How does a small binder grip a surface that mixes oily patches with exposed charges? Immunity protein 8 of a polymorphic toxin system from Nocardiopsaceae poses that problem: its helices display aromatic and aliphatic side chains among acidic ones, while a nearby strand presents an arginine. Covering nonpolar surface usually pays, but burying a charge without a partner is costly.

The target: MSTFVIEKFTPEIHTLIIAPAGVCPDMRERWSYELFCDDRLIFAGSDLGSPSGVTEDEVAAHALLWLTLQPGDTDEEYFADYTPDQRAWCAENAETLSMCLYDENGSDVMDLSPYRVED

The starting binder, a nanobody: QVQLVESGGGLVQPRGSLRLSCAASGFTKRIESVSWYRQAPGKEREMVSTIYIFFTSNNYSDSVKGRFTISRDNAKNTVYLHMNSLKPEDTAVYYCNAELKRSSPWGQGTQVTVSS

Modelled complex:
Amino acid sequence: MSTFVIEKFTPEIHTLIIAPAGVCPDMRERWSYELFCDDRLIFAGSDLGSPSGVTEDEVAAHALLWLTLQPGDTDEEYFADYTPDQRAWCAENAETLSMCLYDENGSDVMDLSPYRVED
Amino acid sequence: QVQLVESGGGLVQPRGSLRLSCAASGFTKRIESVSWYRQAPGKEREMVSTIYIFFTSNNYSDSVKGRFTISRDNAKNTVYLHMNSLKPEDTAVYYCNAELKRSSPWGQGTQVTVSS
Repeated sequence: MSTFVIEKFTPEIHTLIIAPAGVCPDMRERWSYELFCDDRLIFAGSDLGSPSGVTEDEVAAHALLWLTLQPGDTDEEYFADYTPDQRAWCAENAETLSMCLYDENGSDVMDLSPYRVED
Repeated sequence: QVQLVESGGGLVQPRGSLRLSCAASGFTKRIESVSWYRQAPGKEREMVSTIYIFFTSNNYSDSVKGRFTISRDNAKNTVYLHMNSLKPEDTAVYYCNAELKRSSPWGQGTQVTVSS
């Protein structure tokens, strides 16, 4: 289990928690995730997948990429399950928080190791 | 919704090669991974290979490792399975499958037959 605390980019503090959630027969590893905005849980799930041998820091970056994608007109079916609170969070925070997925030159980062805190 | 269309199957001789294609359309931005599965008559469907979009890494079943290669062309939203050194045991219907947040769509399958 790894915890990531993001105090940059948004006025609120975001906390992302990543933990192992099992292994599928197809050799795919599964992960649980929880994303908090301050003390409020925004997203939780347990079916995030990865290959073997990746780190929790890399999985965290992957989770954040997924959670910060925003609904568009053509994408509404994929976001149909979002609650009103989740949609409001996305509209207000997702683009800005996604900035932690890029370095100072605008290149993609591979992990969230800068935000990892001790368990 | 994501739709997947396989192509490239056919009849080939042992030790031959084929390239299967899995073309994705629709909302492809949320694809976590694309996998090839195969199912021979009377057998369970088995994973052949998986490519993970974010991690840019690949998995292979032991039965195909070293002979098959999975790759992608981002511009075409297409995943390929390059099959080399084909054996009669590789005869099956090959399916592609994508994993997304809410769904795991499948293609309709393409037949690969390896026989002399």

Every structure and binding effect here comes from computation, not measurement. Numbering runs sequentially along each chain rather than by an antibody scheme. Each variant is made from, and compared with, the working design, meaning the best so far.

E32S shortens a CDR1 glutamate that hydrogen-bonds to the target's Gly49 backbone and rests against its Trp66. The mutation is predicted to weaken binding. No reliable pose emerges; serine may simply be too small to span the gap.

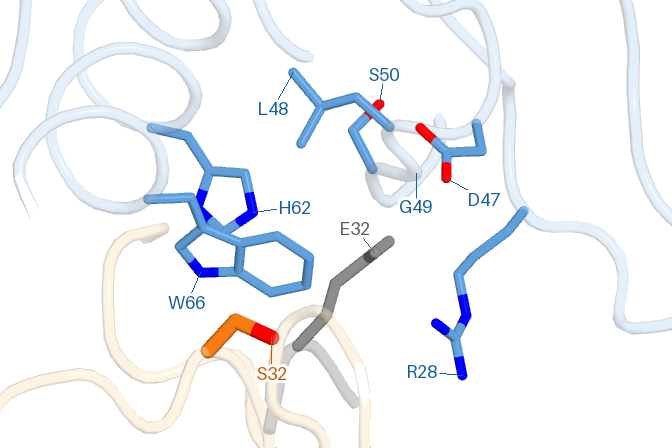
E32S near target Gly49 and Trp66, with the old side chain gray, the new one orange and target residues blue. These views use one predicted model apiece and draw its polar contacts as dashes; the text goes by what most predictions agree on, which may be fewer bonds.

E32F trades the same glutamate, and its backbone hydrogen bond, for an aromatic ring. It scores about level with the working design, so Glu32 stays. The ring meets target Arg28, Gly49 and His62, and this packing may offset the missing bond.

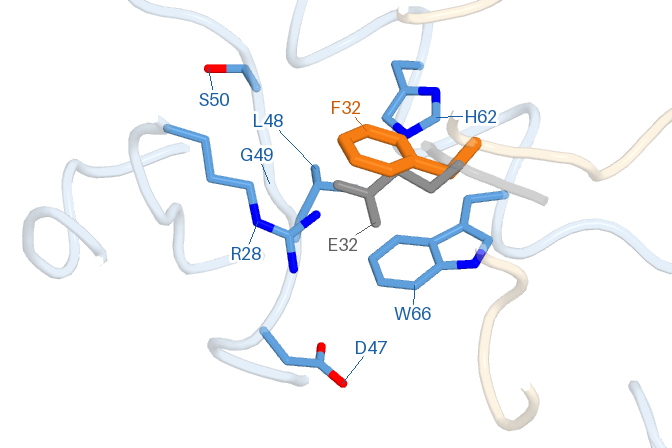
E32F beside target Arg28, Gly49 and His62.

L100M alters a CDR3 leucine that leans on target Tyr78. Predicted binding is essentially unchanged, and leucine is kept. Methionine finds no lasting contact, suggesting that the original one contributes little.

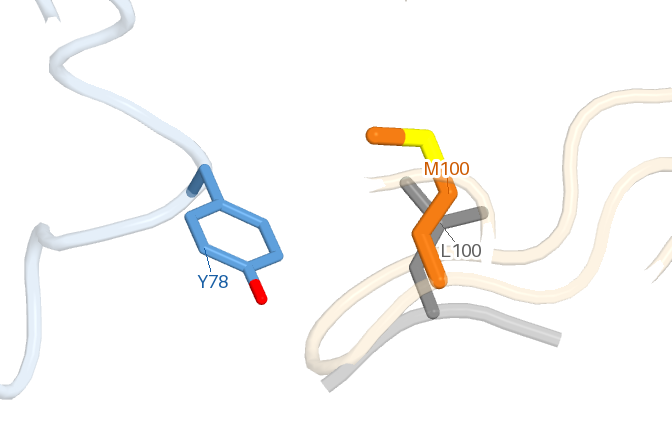
L100M with target Tyr78.

F54H/R102F changes two loops. In CDR2, Phe54 lies against Ala61, His62 and Leu65 on a target helix. In CDR3, Arg102 forms a salt bridge with target Asp81, hydrogen-bonds to the Glu77 backbone and touches Tyr78. The pair is expected to hurt. The variant cannot be placed confidently; histidine may be too polar for the helix patch, but either mutation could be responsible.

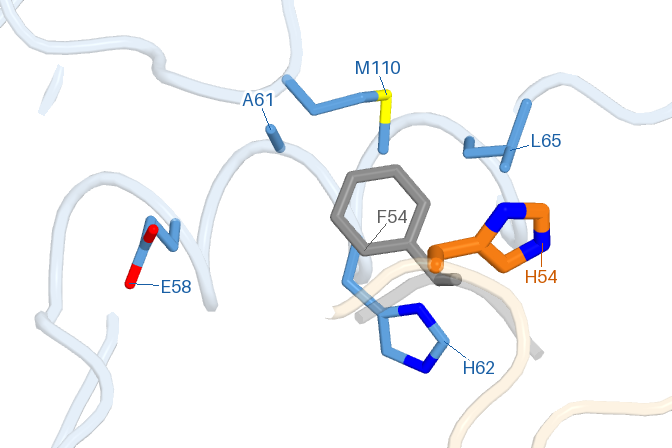
F54H near target Ala61, His62 and Leu65.

R102L replaces only that arginine, with its links to target Glu77, Tyr78 and Asp81. It is predicted to strengthen binding and joins the working design. Leucine merely touches Asp81, and the binder's Lys101 loses its hydrogen bond to target Tyr82. These contacts do not explain the gain, though exposed salt bridges often earn little because water competes for both partners.

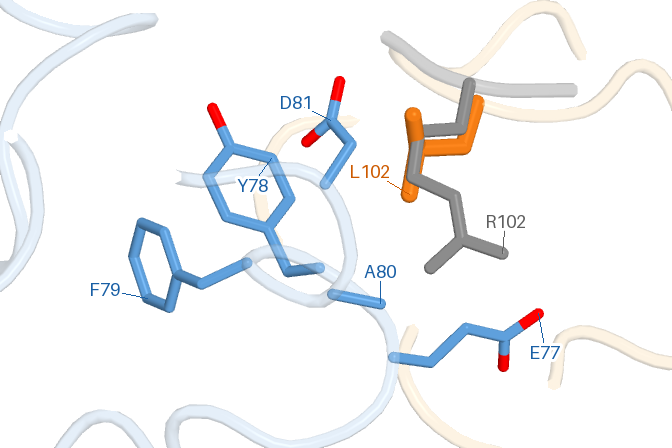
R102L beside target Glu77, Tyr78 and Asp81.

E32I/F54L puts aliphatic side chains in place of Glu32, now paired with target Arg28 as well as Gly49, and Phe54, whose patch now includes target Met110. The variant scores below the working design. The pose shifts, rearranging CDR1's polar contacts. Ile32 meets target His62 and Trp66, while Leu54 keeps only His62 and Leu65. The lost salt bridge and reduced helix coverage may both count.

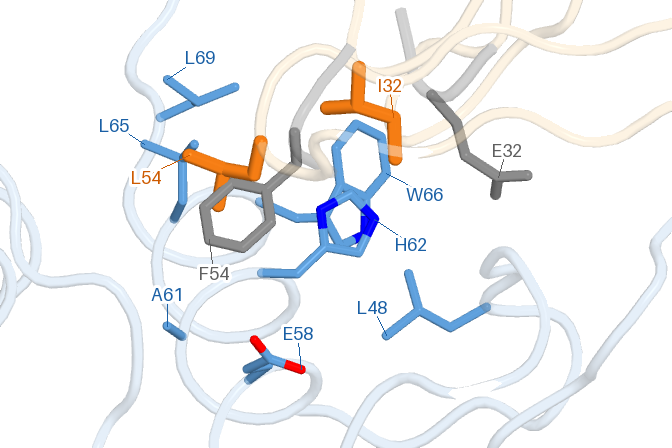
E32I/F54L among target His62, Leu65 and Trp66.

F54A/L102I removes the ring from the target helix and reshapes the leucine beside target Asp81. It is expected to reduce affinity sharply, and no dependable pose is found. Alanine probably leaves the helix patch uncovered, although isoleucine's share is unknown.

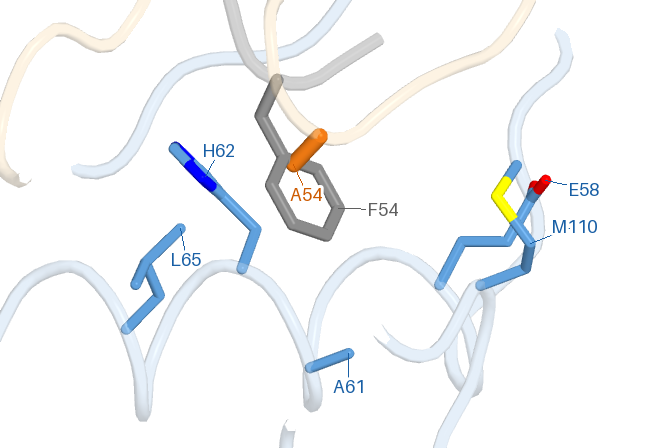
F54A facing target Ala61, His62 and Leu65.

F55W/L100I enlarges CDR2's Phe55, nestled among target Ser50, Pro51, Val54, Glu58 and His62, and changes Leu100, which now only grazes target Trp66. This variant scores far below the working design. Its placement is uncertain, but tryptophan may be too bulky for that niche.

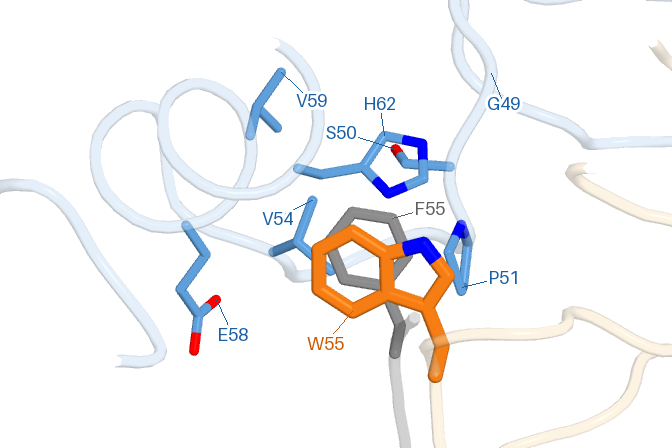
F55W amid target Pro51, Val54, Glu58 and His62.

F54I/E99G swaps the helix-facing ring for a branched side chain and strips CDR3's Glu99, which brushes target Arg28, down to glycine. It is predicted to diminish binding greatly. With no trustworthy pose, poorer helix packing and a floppier CDR3 are both plausible causes.

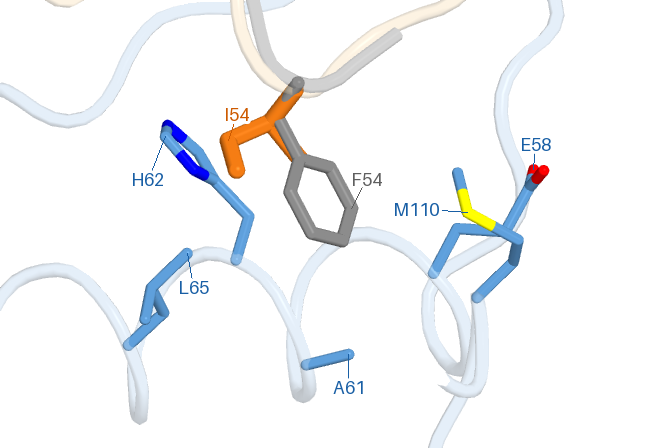
F54I, overlaid on the earlier design's pose, near target His62 and Leu65.

N59R/S103E adds charges at the margins: CDR2's Asn59 skims target Asp26, Met27 and Pro51, and CDR3's Ser103 skims target Glu77. The pair is expected to hurt badly. No clear binding mode remains. Glu103 might repel the acidic Glu77, or the long arginine might not fit.

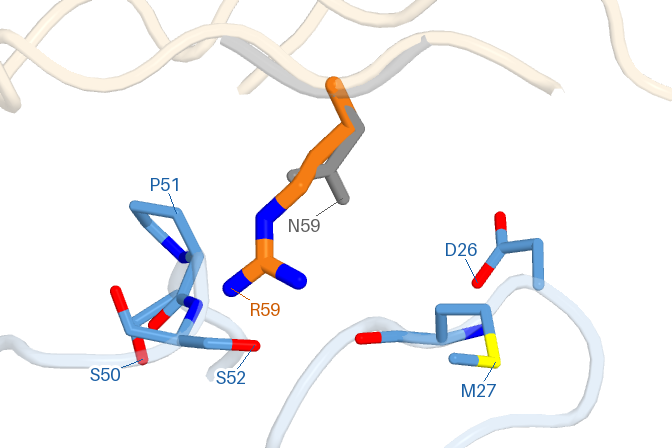
N59R, overlaid on the earlier design's pose, near target Asp26, Met27 and Pro51.

E32S/F55Y shortens the glutamate that holds target Arg28 and Gly49, and adds a hydroxyl to the ring beside target Pro51. It is expected to reduce affinity, and the pose is unresolved. Since E32S was unfavorable alone, tyrosine need not be at fault.

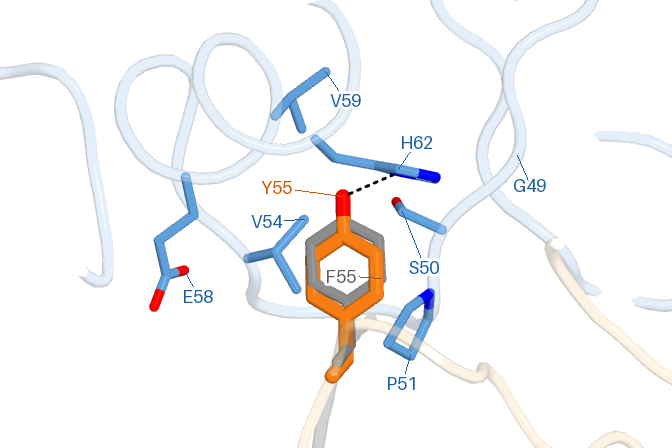
F55Y near target Ser50, Pro51 and His62.

G26A/E99N changes a CDR1 glycine with no persistent target contact and neutralizes the glutamate at the fringe of target Arg28. It is predicted to boost binding, and both mutations carry forward. Neither new residue gains a contact. Elsewhere, binder Lys29 trades its salt bridge with target Asp73 for packing against Leu65, and binder Arg30 and Ser33 each lose a hydrogen bond. The contacts offer no clear explanation; alanine may steady the loop.

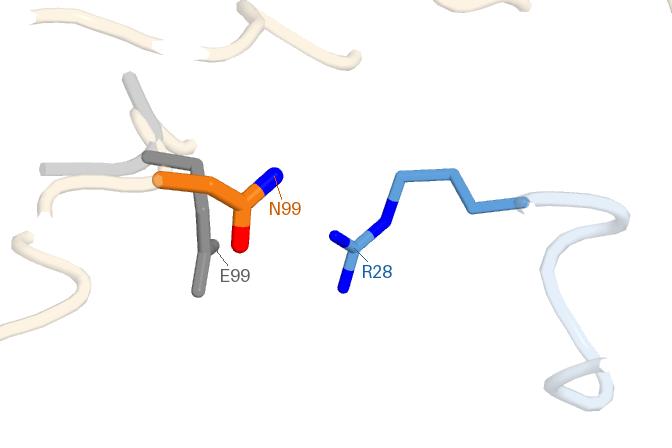
E99N beside target Arg28.

E32Y/L102V replaces Glu32, which now touches target His62 and Trp66 besides bonding to Arg28 and Gly49, and trims Leu102, which lies against target Tyr78 and Asp81. It is predicted to weaken binding substantially, leaving no credible pose. Phenylalanine was tolerated at position 32 earlier, so the trouble could be the hydroxyl, the altered surroundings or the valine.

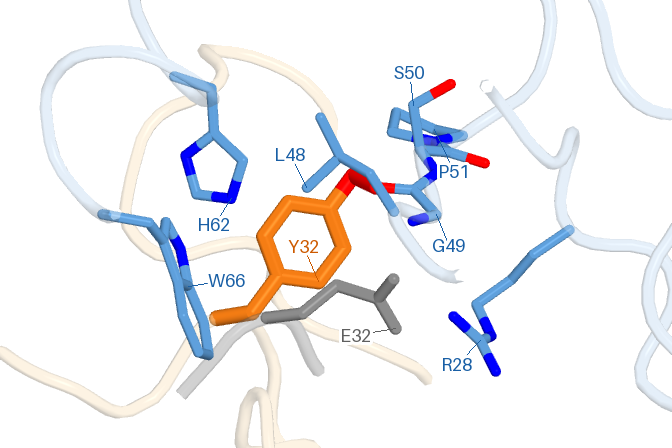
E32Y among target Arg28, Gly49, His62 and Trp66.

S33W puts a large ring on a CDR1 position whose serine scarcely reaches target Arg28. It scores far below the working design. Tryptophan does contact Arg28, but the binder's Glu32 loses its salt bridge there and its packing against Gly49, while framework Met47 parts from target Met27. The bulk seems to displace more useful interactions.

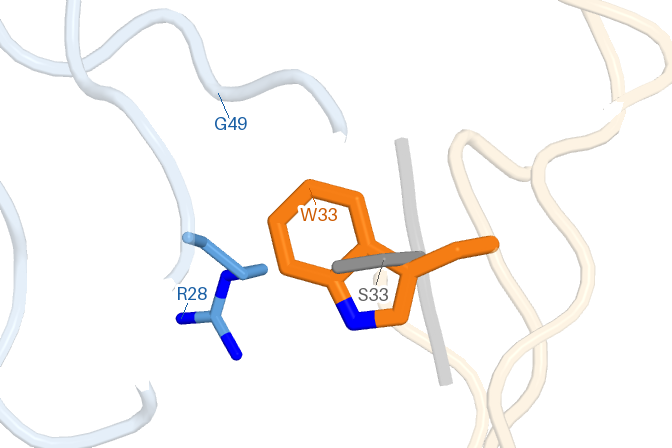
S33W next to target Arg28 and Gly49.

R30T/L100R removes an arginine from CDR1 and adds one to CDR3. Arg30 pairs with target Asp73, hydrogen-bonds with Trp66 and Thr68, and touches Tyr78; Leu100 only brushes target Trp66 and Tyr78. The variant is expected to enhance affinity and becomes the working design. Thr30 settles against target Thr74 and Tyr78, while Arg100 has no stable partner. Binder Lys29 moves to target Leu69, Leu102 moves from target Asp81 to Glu77, and Asn99 closes on target Arg28. Better seating or general attraction to the acidic surface could explain the gain, but neither mutation is isolated.

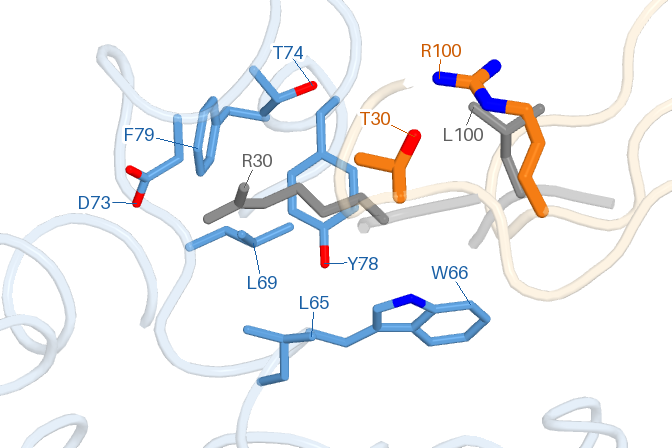
R30T/L100R with target Trp66, Asp73, Thr74 and Tyr78.

S33E makes the serine at the edge of target Arg28 acidic. It is predicted to diminish binding severely. No convincing pose supports a new salt bridge. Taken with the tryptophan result, this suggests that position 33 has little room, and a second acid beside binder Glu32 may add repulsion.

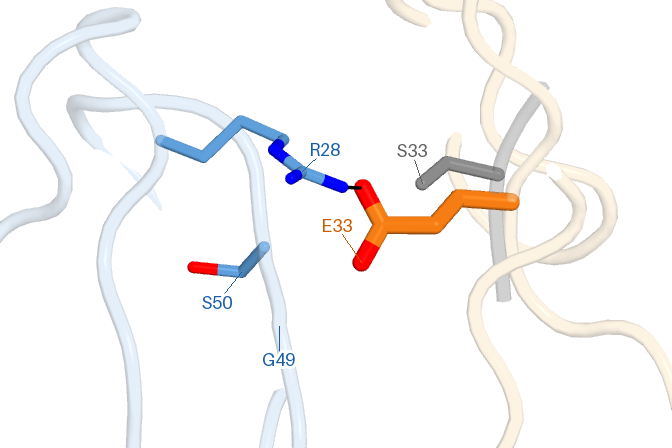
S33E near target Arg28, Gly49 and Ser50.

Y52F/F55Y moves a hydroxyl between CDR2 rings. Tyr52 lies against target Arg28, Ser50 and Pro51 and hydrogen-bonds to the Ser50 backbone; Phe55 occupies its niche, now reaching target Val59. Predicted affinity hardly moves, and the working design stands. Phe52 keeps the packing without the bond, Tyr55 touches target His62 instead of Val59, and binder Met47 and Ser57 lose contacts. The rings appear to matter more than their hydroxyls.

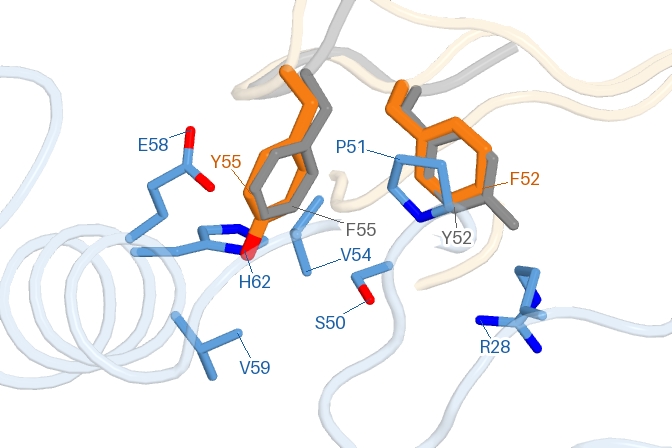
Y52F/F55Y with target Arg28, Ser50, Pro51 and His62.

T30R/F55Y restores arginine where threonine meets target Thr74 and Tyr78, and puts tyrosine in the niche by target Pro51 and Val54. It scores on a par with the working design and is not adopted. Arg30 lies along target Leu69, Tyr78 and Phe79, binder Lys29 lets go of Leu69, and Tyr55 hydrogen-bonds to target His62. The exchanged contacts may be of similar worth.

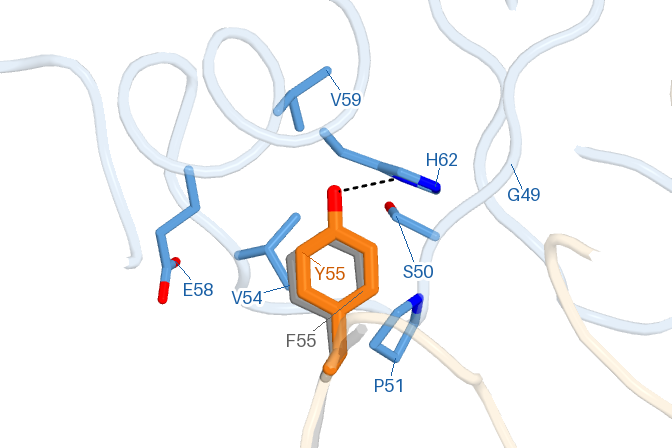
F55Y beside target Pro51, Val54 and His62.

The best design overall carries G26A/R30T/E99N/L100R/R102L. It scores far above the starting nanobody, and its modelled interface is moderately confident.

Its sequence: QVQLVESGGGLVQPRGSLRLSCAASAFTKTIESVSWYRQAPGKEREMVSTIYIFFTSNNYSDSVKGRFTISRDNAKNTVYLHMNSLKPEDTAVYYCNANRKLSSPWGQGTQVTVSS

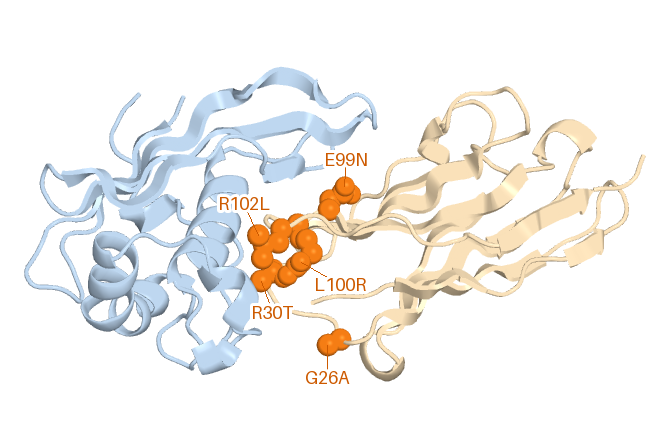
The final complex, with the target pale blue, the binder pale orange and side chains that differ from the start as orange spheres.

The predictions favor a binder with an aromatic CDR2: Tyr52 over target Arg28, Ser50 and Pro51, Phe54 on the helix at target Ala61, His62 and Leu65, and Phe55 between target Pro51 and Glu58. Phenylalanine and tyrosine both appear acceptable at 52 and 55. Every variant that replaces Phe54 scores lower, as does the one with Trp55, though each carries a second mutation.

In CDR1, they favor Glu32 linking target Arg28 to the Gly49 backbone, with a small serine at 33. Phenylalanine can substitute at 32 in the starting design, but serine there is best avoided, as are bulk and negative charge at 33.

Toward the target's acidic stretch around Tyr78, they prefer leucine to arginine at binder position 102, with Thr30 and Arg100 helping as a pair. Ala26 and Asn99 likewise help together, while the charged combination of Arg59 and Glu103 is one to avoid. On this surface, preserving a close fit is predicted to serve better than offering every target charge its opposite.